Antibody side chains at a helical site on Enhancer of rudimentary

Our target is Enhancer of rudimentary, from Mucoromycotina: MSFHTILLVQPTNGANRTYSDFETIAATLDHVASLFEQKLQRENPRSGQIQYRAEDLFRFIDSYKEFVALVFDQTTQAYLPRDKEWIKDRLLAHFSQQNSAPSKHHNQSQQRQQQNNRSQSGRRW

Our starting binder is an antibody Fv: VH: EVQLVQSGAEVKKPGSSVKVSCKASGYTFDSHMMHWVRQAPGQGLEWIGEIDPGNGDTKYNQKFKDRATLTVDKSTSTAYMELSSLRSEDTAVYYCARSHAFPFANQFDVWGQGTLVTVSS VL: DIQMTQSPSSVSASVGDRVTITCKASQSIHMLLAWYQQKPGKSPKLLIYSANTLQSGVPSRFSDSGSGTDFTLTISSLQPEDFATYFCQQYFLLPYTFGGGTKVEIK

Predicted structure:
């Protein structure tokens, strides 16, 4: 089942609020992981592979002033706000089911493609 | 078949060191983390630490940080745990166990058979 | 460190009985909990991970419910090979920690 999702994030350090939208919760969760992986890559530019634990990703999410998913509910025809704890639980379910870790190559490719194609694919029937 | 085969039982005197080996087979050695866990007789399980066989990075339970050393030999697909300054309370069965390196998947899915280390004067 | 409190410490049961074992974490571990079975003289064997996912080859009579801090392992109909000691383990924060164990004994 597809749930259009708007992700709103604002770092504590005064950076601007940003948002992205996705066709599915799954795509949103992939993007959340990619945000953290990009940060790790910037902080470790010489590393070929960067490994992390669930607690590292969760600490990253907790470091934000705002980190909210607005998930479309077809019953009410409204976006329902989901907080950091909901996002963490969904991240656990999502990546445990796939039996996969977010990876550097996965995040770079999907991130650019999602940003470029998101509004175009959402308009076609 | 994935297997972890450990070295044999050891009897040690207080103040000495022990080095337990864990040979992995049936999978790509550096695709998983390796953990060490001990179990004193009739007691529960205690996590000692972990090592990433790909780059040698380690994390230790603070209780063991000054005495435990985890290493790997990638050429033989073997992990090692060395515990120094042994005391009688270090008498336990020592296990190696592997986990996925992926976040969210760090459960211990394969265990070695265990190595009894007895420390007595 | 996250303390894992397991109860009961032992249970006497008959073949066919329903057995429940509880595990409580001192703080939220979300769903990052595993259950292990250990028979005398053997190493632990993974039964359940991610709080509710059966490891491959584990019989469906084993199940778990819960999340956050409170978890319950259930054996729906105890079999002769199920007499063992059971441990829960959190793998959310280092150091990873285990419950004290529950010994399931023949009545």
């Amino acid at each position: 089942m597809s749930f259009h999702t708007i992700l709103l994030v604002q770092p504590t350090n005064g950076a601007n609020r940003t948002y992205s939208d996705f066709e599915t919760i799954a795509a949103t969760l992939d993007h959340v992981a990619s945000l953290f992986e990009q940060k790790l890559q910037r902080e470790n530019p010489r590393s070929g592979q960067i490994q992390y634990r669930a607690e590292d990703l969760f600490r990253f999410i907790d470091s934000y002033k705002e980190f909210v998913a607005l998930v479309f509910d077809q019953t009410t025809q409204a976006y329902l706000p989901r907080d950091k704890e909901w996002i963490k639980d969904r991240l656990l379910a999502h990546f445990s089911q796939q039996n996969s870790a977010p990876s550097k190559h996965h995040n770079q490719s999907q991130q650019r493609q999602q940003q470029n194609n998101r509004s175009q694919s959402g308009r076609r029937w | 078949e994935v297997q972890l085969v450990q070295s044999g039982a050891e009897v040690k005197k207080p103040g000495s060191s022990v080095k337990v080996s864990c040979k992995a087979s049936g999978y790509t050695f550096d695709s998983h983390m390796m953990h060490w866990v001990r179990q004193a007789p009739g007691q529960g399980l205690e996590w000692i630490g972990e090592i990433d066989p790909g780059n040698g990075d380690t994390k230790y339970n603070q209780k063991f940080k000054d005495r435990a050393t985890l290493t790997v030999d990638k050429s033989t697909s073997t992990a090692y745990m060395e515990l120094s300054s042994l005391r009688s309370e270090d008498t336990a069965v020592y296990y190696c166990a592997r986990s996925h390196a992926f976040p969210f998947a760090n459960q211990f899915d394969v265990w070695g058979q265990g190595t009894l280390v007895t420390v007595s004067s | 460190d996250i303390q894992m409190t397991q109860s009961p410490s032992s249970v006497s049961a008959s073949v066919g009985d329903r057995v429940t074992i509880t595990c409580k974490a001192s703080q939220s571990i979300h769903m990052l909990l595993a259950w292990y079975q250990q028979k005398p003289g053997k190493s632990p064997k993974l039964l359940i991970y991610s709080a509710n996912t059966l490891q491959s080859g584990v019989p469906s009579r084993f199940s778990d419910s819960g999340s956050g801090t409170d978890f319950t392992l259930t054996i729906s109909s105890l079999q002769p090979e199920d007499f063992a000691t059971y441990f829960c383990q959190q793998y959310f924060l280092l150091p990873y920690t285990f419950g004290g164990g529950t010994k399931v004994e023949i009545k």

The site combines a hydrophobic helical patch, including Ala54, Phe58, Leu92 and Phe95, with polar neighbours such as Glu55, Asp89 and Ser96, and a loop bearing Arg53. Target residues go unprefixed, while H: and L: mark the binder's heavy and light chains, each numbered sequentially. Every structure and binding effect here comes from computation, and none from measurement.

We begin with L:Tyr96Trp, in CDR-L3, where the tyrosine hydrogen-bonds to Arg53. Engineered into the starting design, this swap loosens predicted binding. The variant cannot be placed reliably on the target, so we can only infer that the larger ring, lacking the hydroxyl, makes a poorer partner for the arginine. We keep the tyrosine.

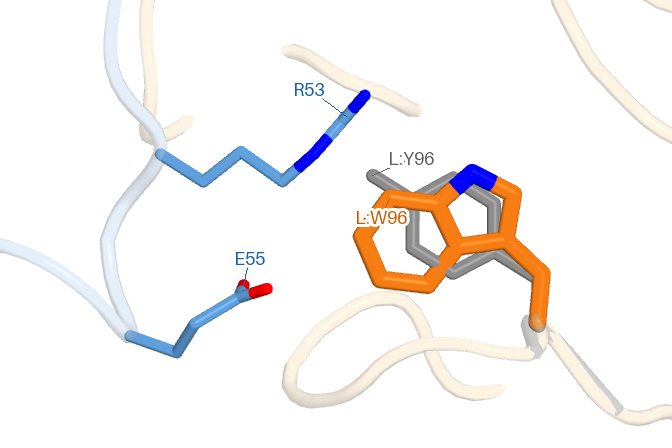
L:Tyr96Trp is laid onto the starting pose near Arg53 and Glu55, with the old side chain gray, the new one orange and target residues blue. Here and below, any dashes link polar atoms that lie close in one sampled model; the description keeps to bonds found in a majority of the models.

Next we examine H:Pro103Met, in CDR-H3, where proline rests against Tyr52 and Arg53. Modelled binding is diminished, and the starting design remains the current lead. No dependable pose emerges, but a flexible methionine may give up a loop shape that proline supports.

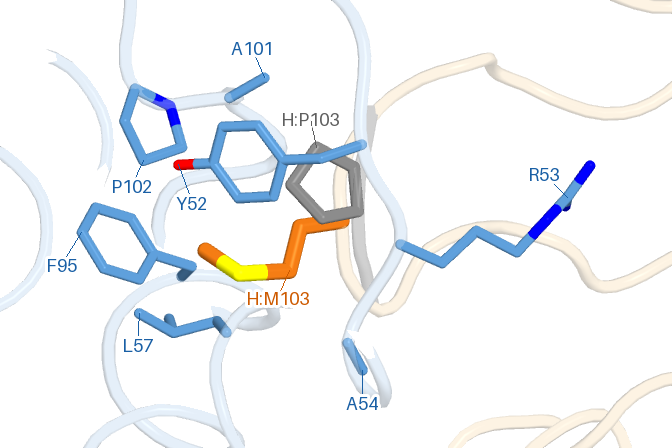
H:Pro103Met is overlaid on the starting pose, with Tyr52, Arg53 and Ala54 among its neighbours.

Its neighbour H:Phe104 touches Ala54, Leu57, Phe58, Leu91, Leu92 and Phe95. Following H:Phe104Tyr, the complex shows impaired binding in the prediction, so phenylalanine stays. The new geometry is uncertain, though burying a hydroxyl among so many nonpolar side chains would probably be costly.

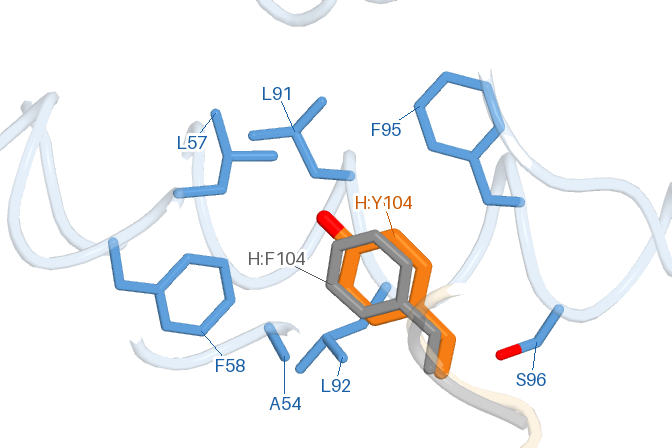
H:Phe104Tyr is superimposed on the starting pose amid Leu57, Phe58, Leu91, Leu92 and Phe95.

One step along, H:Ala105Asn replaces an alanine that has no consistent contact with the target. This swap greatly tightens predicted binding, and we carry it forward. The asparagine only grazes Phe95, Ser96, Asn99 and Ser100, while the pose shifts and L:His30 leaves Leu92. An amide plausibly suits this largely polar helix end, although such light contacts hardly explain so large a gain.

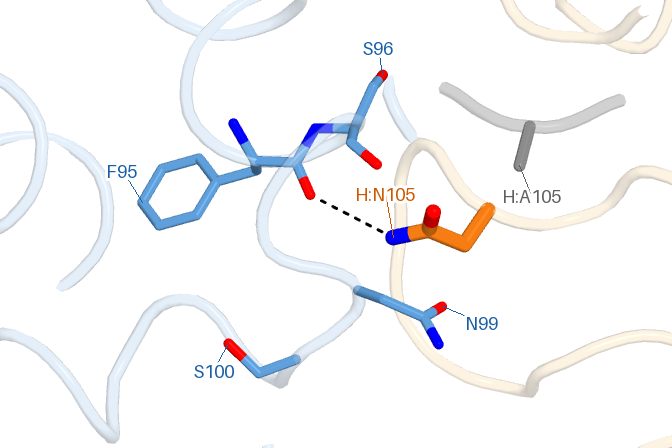
H:Ala105Asn appears beside Phe95, Ser96, Asn99 and Ser100.

Now consider L:Leu32Phe, in CDR-L1, where leucine lies against Leu92. Computed binding is enhanced, and this variant becomes the current lead. Phenylalanine keeps Leu92 and also reaches Ala54 and Phe58, as the binder repositions and L:Met31 loses its own contact with Leu92. The broader ring probably covers the hydrophobic patch more fully.

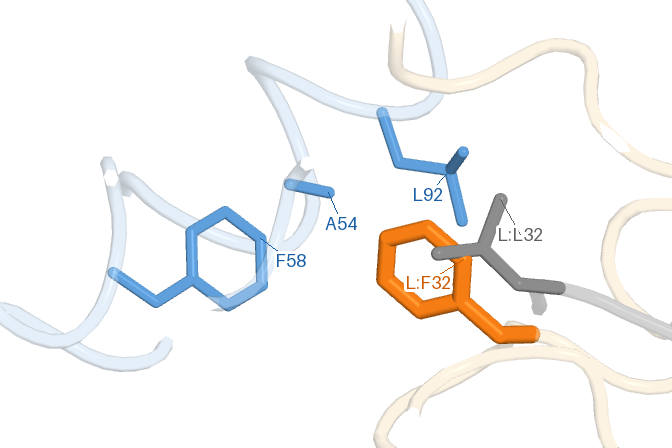
L:Leu32Phe is shown with Ala54, Phe58 and Leu92.

In CDR-L3 of this lead, L:Phe92 leans on Glu55 and Phe58. Following L:Phe92Gly, predicted binding is severely impaired, and we leave the swap behind. Glycine merely brushes Glu55. Elsewhere, L:His30 gains a hydrogen bond to Asp89 and L:Met31 returns to Leu92, while H:Phe102 loses Lys104. Those gains apparently cannot make up for the missing ring and a possibly floppier loop.

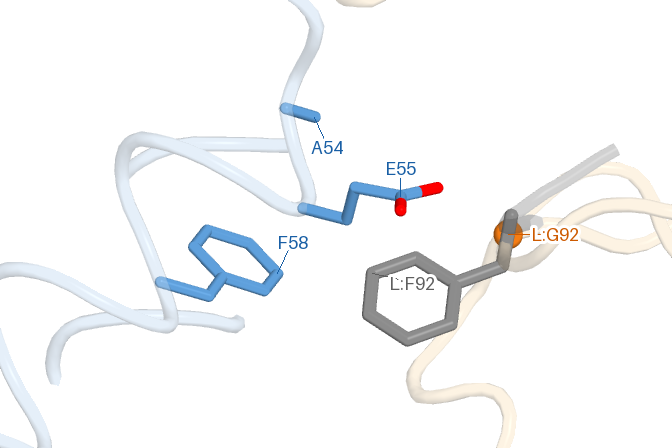
L:Phe92Gly is drawn alongside Ala54, Glu55 and Phe58.

In the same loop, L:Leu94Ser changes a leucine that sits against Arg53. Built into the current lead, it sharply loosens modelled binding, so leucine is retained. Serine makes no lasting target contact, H:Pro103 loses the target's Pro102, and H:Lys59 now lies close to Arg53. The arginine seems to have traded a nonpolar support for a repelling positive charge.

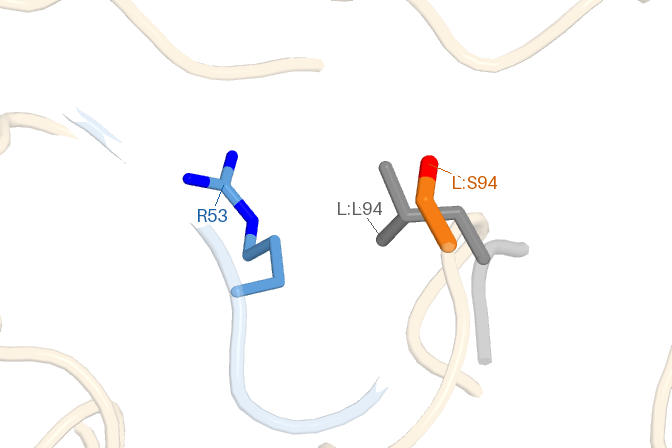
L:Leu94Ser is seen with Arg53.

This round examines H:Phe102Tyr, in CDR-H3, where the ring contacts the target's Ala101 and Lys104. Predicted binding is essentially unaffected, and the lead stands. Tyrosine keeps Ala101 but not Lys104, suggesting that neither the lysine contact nor the added hydroxyl counts for much.

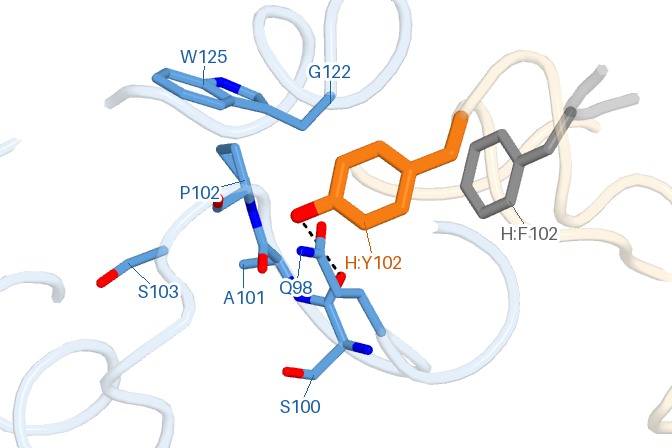
H:Phe102Tyr is shown among target residues including Gln98, Ser100, Ala101 and Pro102.

At the same position, H:Phe102Pro removes the aromatic ring that meets Ala101 and Lys104. Following this swap, the complex shows improved computed binding, and we have a new lead. The proline settles against Arg53 instead. Both H:Pro103 and L:Phe92 pick up Ala54, and the framework residue L:Ser67 hydrogen-bonds to Asp89, though H:Phe104 loses Phe58. Two consecutive prolines may hold the loop in a shape that seats the wider interface better.

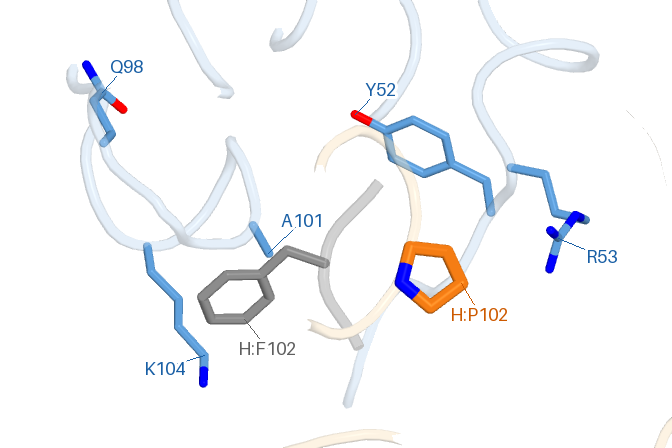
H:Phe102Pro appears with the target's Tyr52, Arg53, Ala101 and Lys104.

We return to CDR-L1 for L:Phe32Asp, replacing the ring that covers Ala54, Phe58 and Leu92. Introduced into the current lead, it greatly weakens predicted binding and is set aside. There is no trustworthy pose to inspect, but a short, charged side chain is probably a poor match for three nonpolar partners.

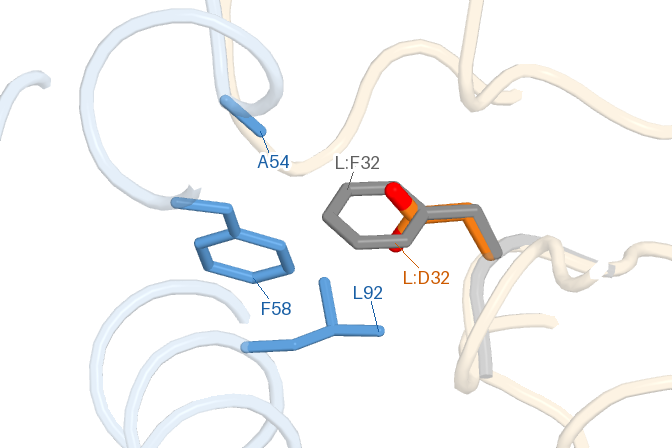
L:Phe32Asp is laid onto the lead's pose beside Ala54, Phe58 and Leu92.

Here we examine H:Pro103Ile, at a proline that now touches Tyr52, Arg53 and Ala54. Modelled binding is strongly diminished, so proline stays. Isoleucine holds the first two contacts but loses Ala54, and in the shifted pose H:Pro102 comes off Arg53. H:Phe104 does regain Phe58 and adds a backbone hydrogen bond to Ser96. Taken with the methionine result, this suggests that proline's constrained shape matters more here than hydrophobic bulk.

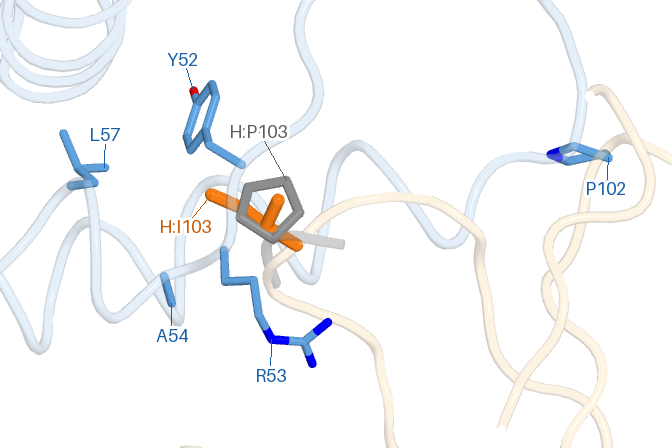
H:Pro103Ile is drawn with Tyr52, Arg53, Ala54 and Leu57.

In the lead's CDR-L1, L:His30 touches Phe58 and hydrogen-bonds to Glu85. After L:His30Ile, the complex is expected to bind far more weakly, and we keep histidine. Isoleucine contacts Phe58 and Asp89, but the bond to Glu85 is gone, and both L:Met31 and L:Ser67 lose their hold on Asp89. H:Pro102 gains Gln51 and H:Phe104 gains Phe58, yet the lost polar interactions along this acidic edge likely weigh more.

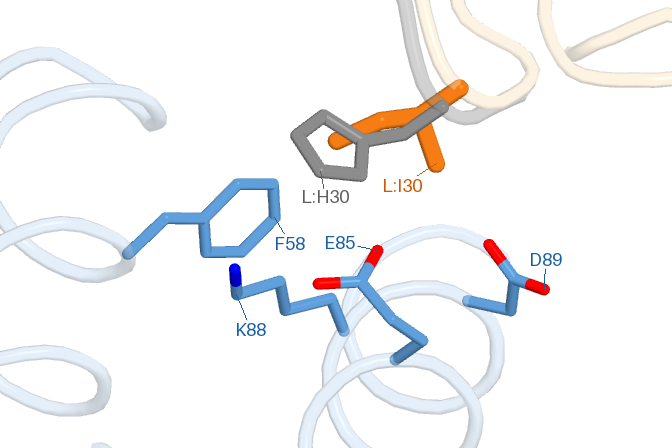
L:His30Ile is pictured with Phe58, Glu85, Lys88 and Asp89.

Over in CDR-L3, L:Leu93Ile alters a leucine resting on Glu55. Engineered into the current lead, it roughly preserves predicted binding and is not carried forward. Isoleucine makes the same contact, so the position of the branch seems to matter little.

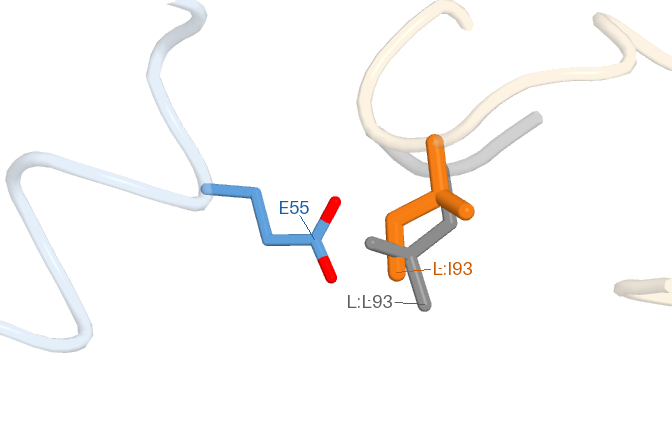
L:Leu93Ile is shown next to Glu55.

Next door we examine L:Phe92His, where phenylalanine now spans Ala54, Glu55 and Phe58. Computed binding is diminished, leaving the lead unchanged. Histidine retains Glu55 and Phe58 but misses Ala54. A smaller, more polar ring probably supplies only part of the packing that glycine removed almost entirely.

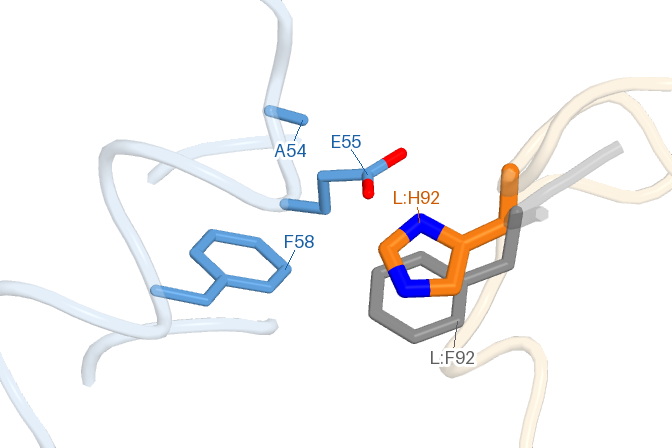
L:Phe92His appears with Ala54, Glu55 and Phe58.

The best design in the series therefore carries H:Phe102Pro/H:Ala105Asn/L:Leu32Phe. It is predicted to bind far better than the start, with a confidently modelled interface.

Here is its sequence: VH: EVQLVQSGAEVKKPGSSVKVSCKASGYTFDSHMMHWVRQAPGQGLEWIGEIDPGNGDTKYNQKFKDRATLTVDKSTSTAYMELSSLRSEDTAVYYCARSHAPPFNNQFDVWGQGTLVTVSS VL: DIQMTQSPSSVSASVGDRVTITCKASQSIHMFLAWYQQKPGKSPKLLIYSANTLQSGVPSRFSDSGSGTDFTLTISSLQPEDFATYFCQQYFLLPYTFGGGTKVEIK

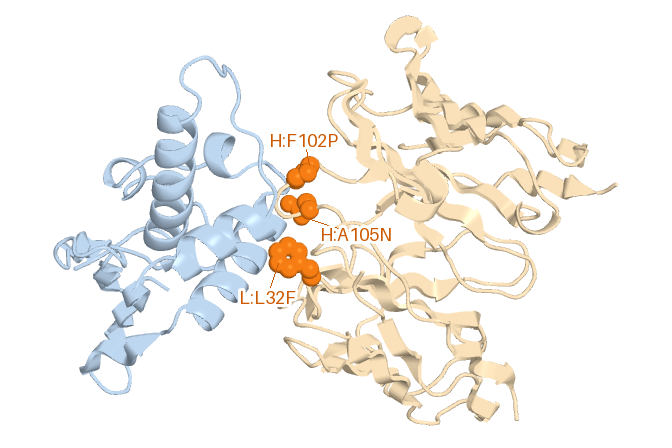
The whole final complex has the target in pale blue and the binder in pale orange, with side chains that differ from the start as orange spheres.

So what does this target want from a binder? On the hydrophobic patch, the predictions favor phenylalanines: H:Phe104, L:Phe32 and L:Phe92. Around Arg53, they favor nonpolar support from L:Leu94, H:Pro102 and H:Pro103, plus a hydrogen bond from L:Tyr96. H:Glu50 adds a salt bridge there, though no swap tests it. At the edges they favor hydrogen-bonding side chains, with L:His30 reaching Glu85 and H:Asn105, in the final model, bonding to the backbone of Phe95 while resting on Ser96. L:Leu93 can equally be isoleucine.

The same predictions argue against bringing polarity or charge onto the hydrophobic patch, shrinking the rings that cover it, trading H:Pro103 for a bulkier hydrophobic residue, stripping Arg53 of its leucine or tyrosine partner, or replacing the histidine at the acidic edge with a purely nonpolar side chain.